# Mutations in a nanobody designed against endoribonuclease YbeY

The target was endoribonuclease YbeY from Spirochaetota.

Target sequence: MKNEANKIEVSVHEACGSPEWIEKIEPFMESVLRKLHITGWEVSVLFCADPFIAELNLQYRSIKGPTDVLSFELGDEYIDEDGVPWTSAGDIVVSIDTLERNALEFGVPVDQELKRLLIHGVLHLSGYDHSDNSPEQEMLVLQESILPDFLHDADIIIREKE

Starting nanobody, numbered sequentially along the chain: QVQLVESGGALVQPGGSLRLSCAASGFTLRYAAMRWYRQAPGKEREWVAGIRGIAGRISYEDSVEGRFTISRDDARNTVYLQMNSLKPEDTAVYYCTKTIPGVNGGRAETYWGQGTQVTVSS

Structure prediction before any mutation:
């Protein structure tokens, strides 16, 4: 039985406010999954602030402090009530605080950096950078090769430069 | 090393209720996915209910929705399945699972309990 759809859930942690651009995330994620020929996924994206992601970073990686993105792979499969197969791909967690700080430090638009982080999370969940087979360099090469395809589209985050 | 132990399975009359527990031991991650499956004699194992993801999304297989309730007690590292309005077709061995997520390309790990027998007969 083949499932051609994806389920994408987007949420915002309570400490983060309500970004006006949040509704644009699901269509962007769908386009990334389609570009990568990924189907049958159930995946969530959670936006948060530094304190929450720092808690996760400590608990799961034993690293103190925040980071820009974490991906949490589940990878198990199930069949829903209609007999349709799904893969619980997992979660992508992004700190808006670190995203904005890093975009400034790197000298790039925050929209470009956001799109980069989301693609990064998808590639992690798809199995890149598993310690046994998929070196990080291959993941980053693919990431940077597909990112330009999405920079021609409308911005998710619209900011005036300077 | 995570170990899972189910309990609470019993023989019960149709219309009755049971509460299954699944106690986990070992290192605990707050956001692990937790699921219940069941397997009737001669049938394939099927998913029943789950709590998953950082947001703790809960879902149920259609035939149990409204009758079964999954919940968890993080302080006791235990997941529960409250089963009400039991029917003979709910007869099965019930298994719990816990999936500890892989982080940033790490591999997820799923642990299974040994199962607990639920029998619903008139």
């Amino acid at each position: 039985m083949k499932n051609e759809a994806n389920k994408i859930e987007v949420s915002v942690h309570e400490a983060c406010g309500s970004p006006e651009w949040i509704e644009k995330i699901e269509p962007f994620m769908e386009s990334v999954l389609r570009k990568l020929h990924i189907t049958g996924w159930e995946v969530s994206v959670l936006f948060c602030a530094d304190p929450f992601i720092a808690e996760l970073n400590l608990q799961y990686r034993s690293i103190k402090g925040p980071t820009d993105v974490l991906s949490f792979e589940l990878g198990d499969e199930y069949i829903d009530e209609d007999g349709v197969p799904w893969t619980s791909a997992g979660d992508i967690v992004v700190s808006i605080d670190t995203l904005e700080r890093n975009a400034l430090e790197f000298g790039v638009p925050v929209d470009q950096e956001l799109k980069r982080l989301l693609i990064h999370g998808v590639l992690h969940l798809s199995g890149y950078d598993h310690s046994d087979n998929s070196p990080e360099q291959e993941m980053l090469v693919l990431q940077e090769s597909i990112l330009p395809d999405f920079l021609h589209d409308a911005d998710i985050i619209i900011r005036e430069k300077e | 090393q995570v170990q899972l132990v189910e309990s609470g399975g019993a023989l019960v009359q149709p219309g009755g209720s049971l509460r299954l527990s699944c106690a986990a031991s070992g290192f605990t991650l707050r956001y692990a996915a937790m699921r219940w499956y069941r397997q009737a004699p001669g049938k394939e194992r099927e998913w029943v209910a789950g709590i998953r993801g950082i947001a703790g999304r809960i879902s149920y297989e259609d035939s149990v929705e409204g009758r079964f309730t999954i919940s968890r007690d993080d302080a006791r590292n235990t997941v529960y399945l409250q089963m009400n309005s039991l029917k003979p077709e709910d007869t099965a061995v019930y298994y719990c699972t816990k999936t500890i997520p892989g982080v940033n390309g790490g591999r997820a790990e799923t642990y299974w309990g040994q199962g607990t027998q639920v029998t619903v007969s008139s």

All structures and outcomes described here were computed, and none was measured.

1. The first step, p.Arg52Asn, replaced a CDR2 arginine that formed a salt bridge with target Glu42. Predicted affinity was higher, and the mutant became the reference, the best design so far. Asn52 only grazed target Glu42 and Leu74, and binder Arg107 lost its salt bridge to target Asp132, so the contacts did not explain the gain.

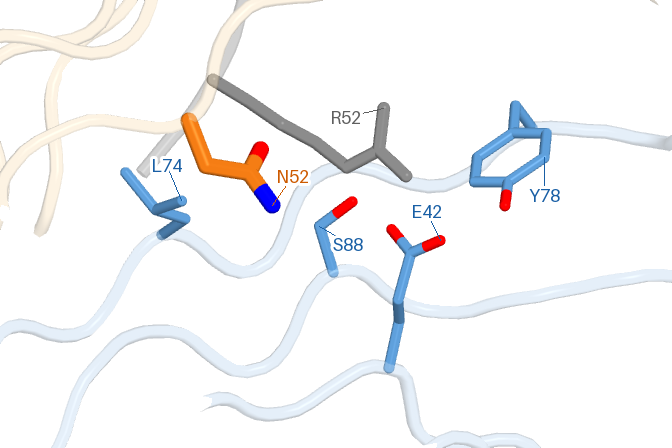
Mutation p.Arg52Asn, with the old side chain in gray, the new in orange, and target Glu42, Leu74, Tyr78 and Ser88 in blue. Here and below, any dashes link polar atoms that lie close in one sampled model; the discussion ignores those that don't recur across predictions.

2. In CDR3, p.Asn104Gly altered a residue that lay against target Leu70 and hydrogen-bonded to target Ser71 through both backbone and side chain. Predicted affinity was lower. Glycine made only faint contact with target His124 and Asp129, suggesting that asparagine had anchored the loop.

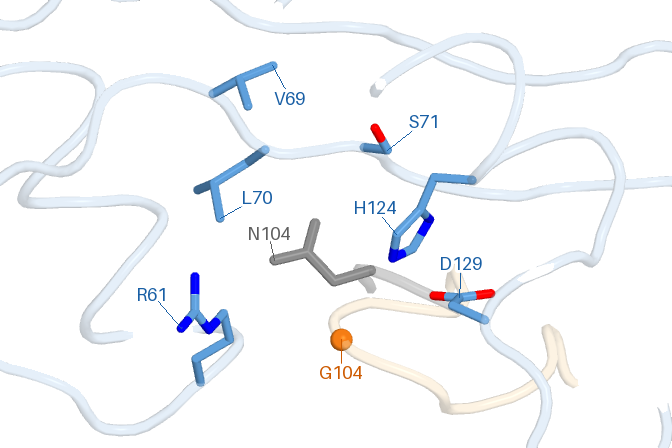
Mutation p.Asn104Gly with target Leu70, Ser71, His124 and Asp129.

3. This step combined p.Leu29Ser and p.Ala32Asn in CDR1 with p.Ala55Ser in CDR2. Leu29 had rested on target Gln59 and Tyr60, while Ala32 scarcely reached Tyr60 and Ala55 skimmed the target strands around Asp91. The trio gave higher predicted affinity and was carried forward. Ser29 still touched Tyr60, Asn32 hydrogen-bonded to it, and Ser55 bonded to Asp91. Supplying partners for these polar groups probably helped, although no mutation was tested alone.

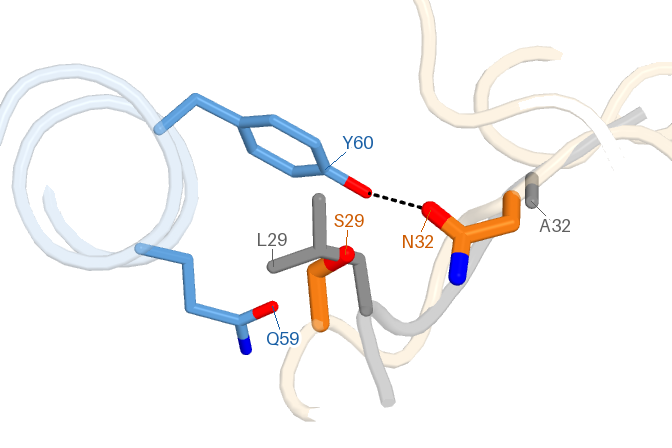
Mutations p.Leu29Ser and p.Ala32Asn with target Gln59 and Tyr60.

4. Mutation p.Gly105His added a side chain to a CDR3 glycine whose backbone bonded to target His124. The variant had lower predicted affinity than the reference. His105 exchanged that bond for others to target Asp129 and His130 and touched target Glu136. Its bulk may have cost the loop more than these contacts returned.

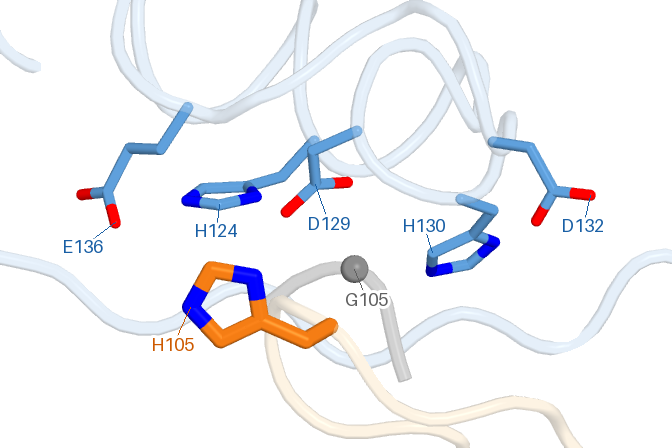
Mutation p.Gly105His with target His124, Asp129, His130 and Glu136.

5. Next, p.Arg30Thr was paired with p.Ile54Val. In CDR1, Arg30 had a salt bridge to target Glu55 and a backbone bond to target Gln59; in CDR2, Ile54 sat against target Leu56, Phe72 and Asp91. Predicted affinity rose, making this design the reference. Thr30 bonded to Gln59 through both hydroxyl and backbone, and Val54 kept the same partners. Binder Asn52 and Ser55 now pressed against Asp91, and binder Arg57 bonded to target Ser44. CDR2 may have settled closer, but the two mutations' contributions could not be separated.

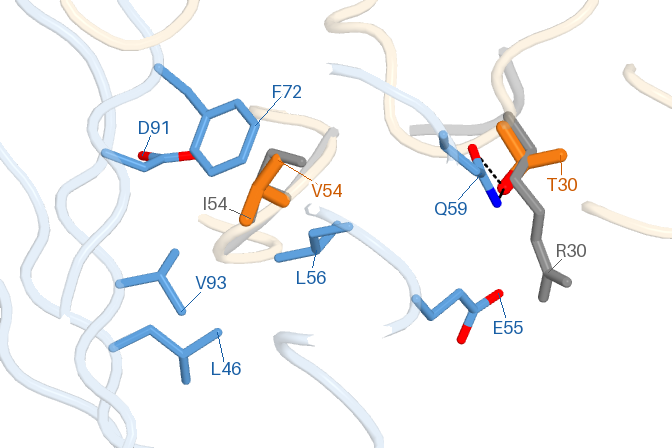
Mutations p.Ile54Val and p.Arg30Thr with target Glu55, Leu56, Gln59, Phe72 and Asp91.

6. Mutation p.Pro101His replaced a CDR3 proline nestled against target Tyr60 and Phe72. Predicted affinity was far lower. Histidine bonded to the target backbone at Phe72 and Glu73 but left Tyr60, as did binder Ser29 and Asn32. The compact, rigid proline probably suited this aromatic patch and helped keep CDR1 in place.

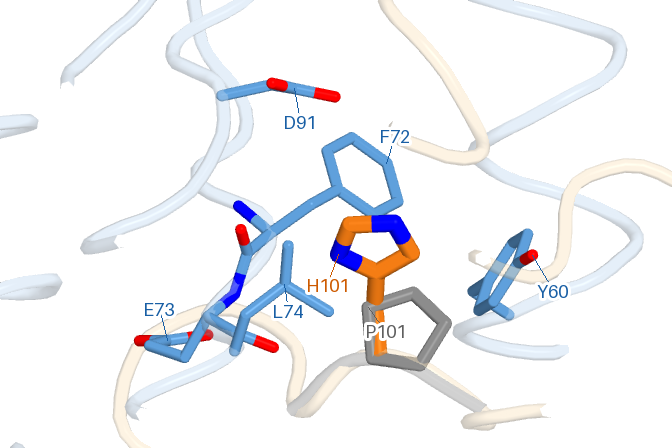
Mutation p.Pro101His with target Tyr60, Phe72 and Glu73.

7. Aromatic residues entered each loop through p.Ser29Phe, p.Ser55Tyr and p.Val103Phe. Ser29 had touched target Tyr60, Ser55 had bonded to target Asp91, and Val103 had lain against target Tyr60, Arg61 and Phe72. A large fall in predicted affinity followed. Both phenylalanines kept the earlier partners, but Tyr55 moved to target Ser11, His13 and Leu46. The Asp91 bonds at position 55 disappeared, along with those from binder Asn32 to Tyr60, and added packing apparently failed to compensate.

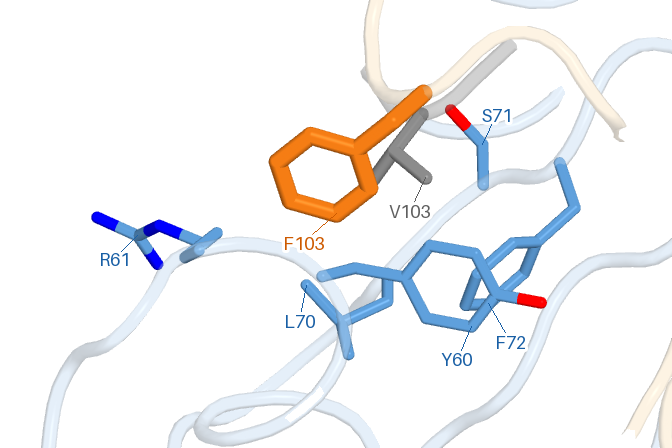
Mutation p.Val103Phe with target Tyr60, Arg61, Leu70 and Phe72.

8. Mutations p.Ala33Glu, p.Asn52Tyr and p.Arg57Trp came together. Ala33 and Asn52 had touched target Leu74, with Asn52 also bonding to target Asp91, while Arg57 had a salt bridge to target Glu9 and bonds to target Val43 and Ser44. Predicted affinity was much lower. Both aromatics found broad contact, but the Glu9 bridge and the bond from position 52 to Asp91 were gone, and Glu33 lay near target Asp76. Charge repulsion and lost polar pairing were both plausible causes.

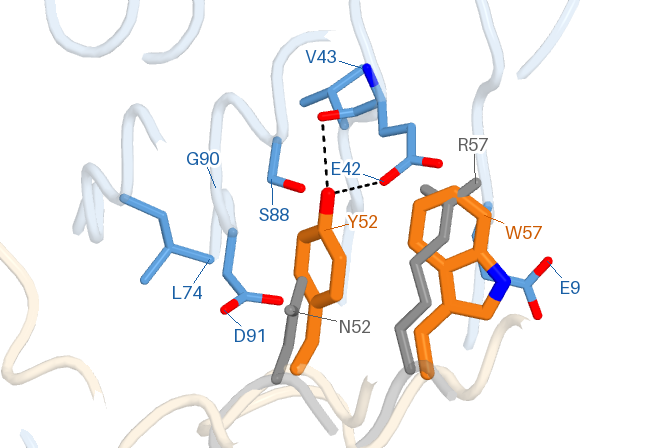
Mutations p.Asn52Tyr and p.Arg57Trp with target Glu9, Glu42, Leu74 and Asp91.

9. This step made p.Thr30Ser, p.Ser55Ala and p.Gly106Glu. Thr30 and Ser55 had bonded to target Gln59 and Asp91, respectively, whereas Gly106 hardly met target Glu73. Predicted affinity dropped far below that of the reference. Ser30 preserved the Gln59 bonds and Glu106 made little contact, but neither Ala55 nor binder Asn52 bonded to Asp91. Loss of that network was a likely cause, though replacing the flexible glycine could also have mattered.

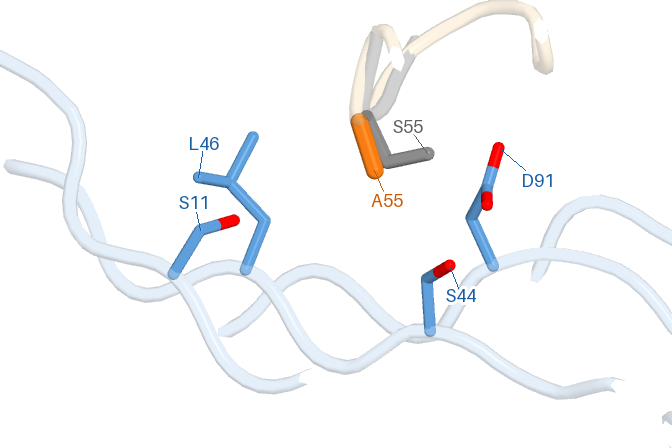
Mutation p.Ser55Ala with target Ser44 and Asp91.

10. Mutations p.Arg57His and p.Thr99Met changed the arginine paired with target Glu9 and a CDR3 threonine resting on target Leu74. Predicted affinity was essentially unchanged, and the reference stood. His57 lacked the salt bridge but bonded to target Glu42, while Met99 reached both Leu74 and target Asp76. Either both were tolerated or their effects cancelled.

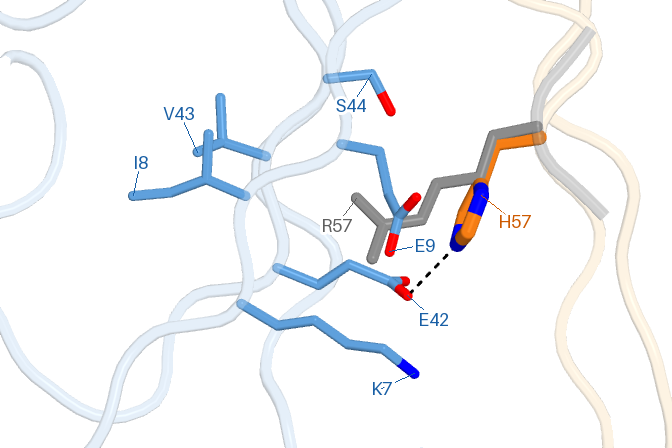
Mutation p.Arg57His with target Glu9, Glu42 and Ser44.

11. Mutations p.Ser55Gly, p.Arg57Leu and p.Gly102Lys altered the CDR2 partners of target Asp91 and Glu9, plus a CDR3 glycine bonded backbone to backbone with target Glu73. The result was much lower predicted affinity. Lys102 retained its bond, but Gly55 and Leu57 bonded only through their backbones, and binder Thr30 and Tyr31 lost bonds to target Gln59 and Glu55. Removing polar side chains from this acidic surface probably contributed.

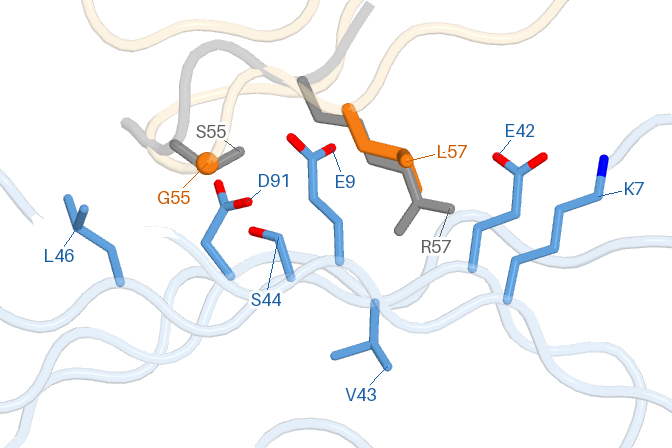
Mutations p.Arg57Leu and p.Ser55Gly with target Glu9, Glu42, Ser44 and Asp91.

12. Here p.Val54Ile restored the original residue beside target Leu56, Phe72 and Asp91, and p.Asn104Phe replaced the partner of target Ser71. Predicted affinity fell steeply. Ile54 kept the same contacts, whereas Phe104 lost every bond to Ser71 and merely brushed the target. Since earlier references had carried Ile54, phenylalanine was the likelier cause.

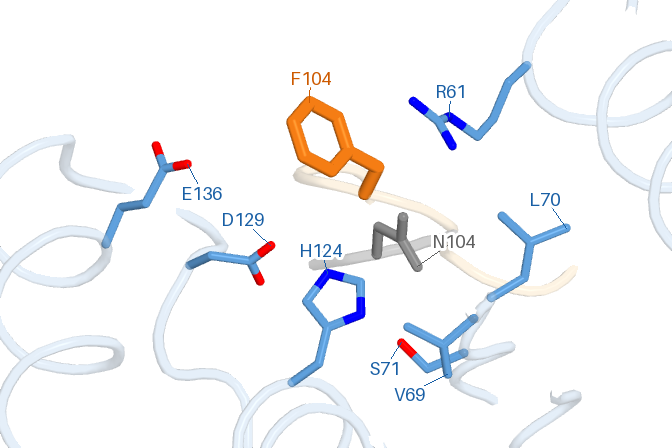
Mutation p.Asn104Phe with target Arg61, Leu70, Ser71 and His124.

13. Mutation p.Gly105Ser changed a glycine that now only skirted target Ser71, His124 and Tyr128. Predicted affinity stayed about level, and the mutation was not kept. Serine likewise made little contact, although binder Asn104 drew away from target Leu70. The position seemed to accept a small side chain more readily than histidine.

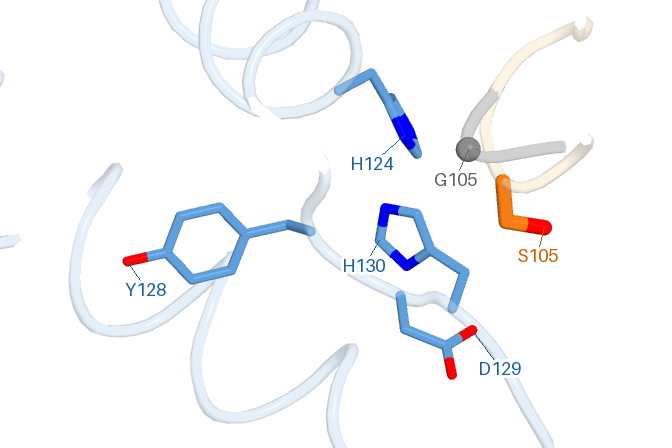
Mutation p.Gly105Ser with target His124, Tyr128, Asp129 and His130.

14. Mutations p.Thr30Pro, p.Pro101Leu and p.Gly102Glu replaced residues that had engaged the target at Gln59, at Tyr60 and Phe72, and at Glu73, respectively. Predicted affinity was far lower. The complex could not be modelled reliably, so no contacts were available to explain the loss.

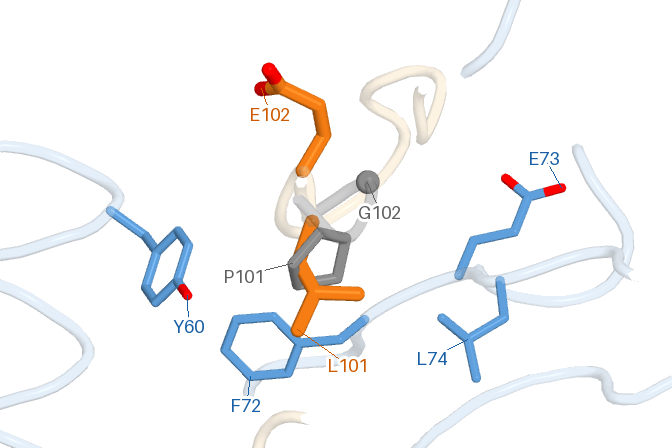
Mutations p.Pro101Leu and p.Gly102Glu with target Tyr60, Phe72 and Glu73.

15. This step joined p.Arg35Lys, p.Asn104Thr and p.Arg107Gln. Arg35 had a salt bridge to target Asp76 and a bond to target Ser88, Asn104 held target Ser71, and Arg107 had no stable partner. The combination lowered predicted affinity greatly. Lys35 kept only the salt bridge, Thr104 retained only the backbone pairing among its Ser71 bonds, and Gln107 touched target His130. Similar chemistry apparently could not replace the original hydrogen-bonding geometry.

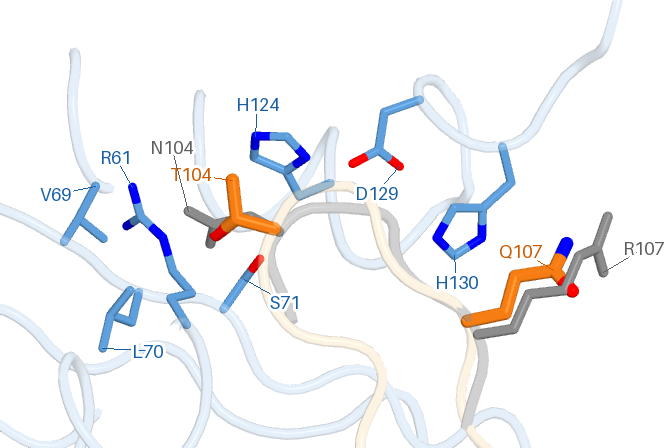
Mutations p.Asn104Thr and p.Arg107Gln with target Ser71, His124 and His130.

16. Mutations p.Thr30Leu, p.Asn52Leu and p.Arg107Lys replaced hydrogen-bond partners of target Gln59 and Asp91, along with the unengaged CDR3 arginine. Predicted affinity was much lower. Leu30 lay along the target helix at Glu55, Leu56 and Gln59, but Leu52 and Lys107 made scant contact, and binder Ser55 lost part of its hold on Asp91. A weakened Asp91 network was again a plausible reason.

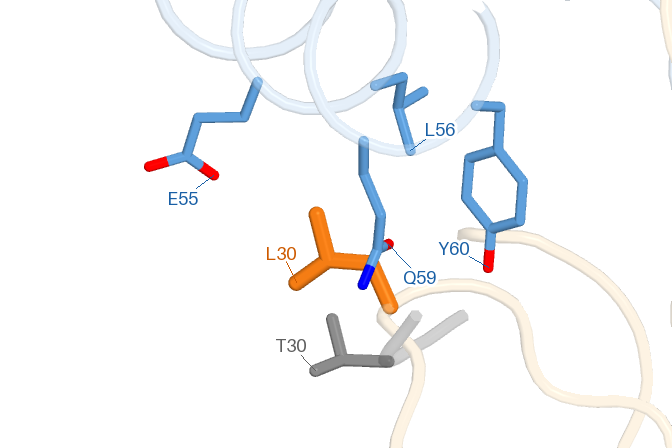
Mutation p.Thr30Leu with target Glu55, Leu56, Gln59 and Tyr60.

The best design came from step 5 and carried p.Leu29Ser, p.Arg30Thr, p.Ala32Asn, p.Arg52Asn, p.Ile54Val and p.Ala55Ser. Its interface was modelled with confidence, and its predicted affinity was far higher than that of the starting nanobody.

Final sequence: QVQLVESGGALVQPGGSLRLSCAASGFTSTYNAMRWYRQAPGKEREWVAGINGVSGRISYEDSVEGRFTISRDDARNTVYLQMNSLKPEDTAVYYCTKTIPGVNGGRAETYWGQGTQVTVSS

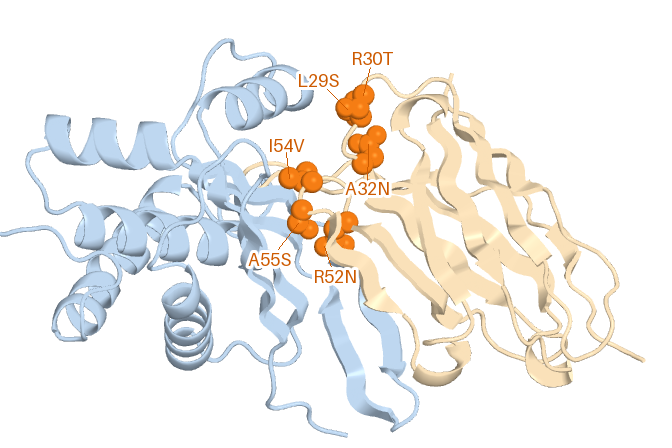
The whole final complex, with the target in pale blue, the binder in pale orange and side chains that differ from the start as orange spheres.

Overall, the predictions favored compact side chains with well-placed hydrogen bonds. In CDR1, these were Thr30 facing target Gln59 and Asn32 facing target Tyr60, while binder Tyr31 covered the same helix and Arg35 paired with target Asp76 and Ser88. In CDR2, polar Asn52 and Ser55 engaged target Asp91, with a small hydrophobic residue at 54 and a polar, potentially cationic one at 57, near target Glu9 and Glu42. In CDR3, they favored Pro101 and Val103 on target Tyr60 and Phe72, the Gly102 backbone on target Glu73, Asn104 on target Ser71, and a small residue at 105.

Single mutations directly supported the preferences at binder positions 52, 101, 104 and 105; the rest were inferred from combined changes and modelled contacts. The predictions argued against bulky rings in place of these compact residues, an acidic side chain near target Asp76, and giving up hydrogen bonds to target Tyr60, Ser71 or Asp91 for extra packing.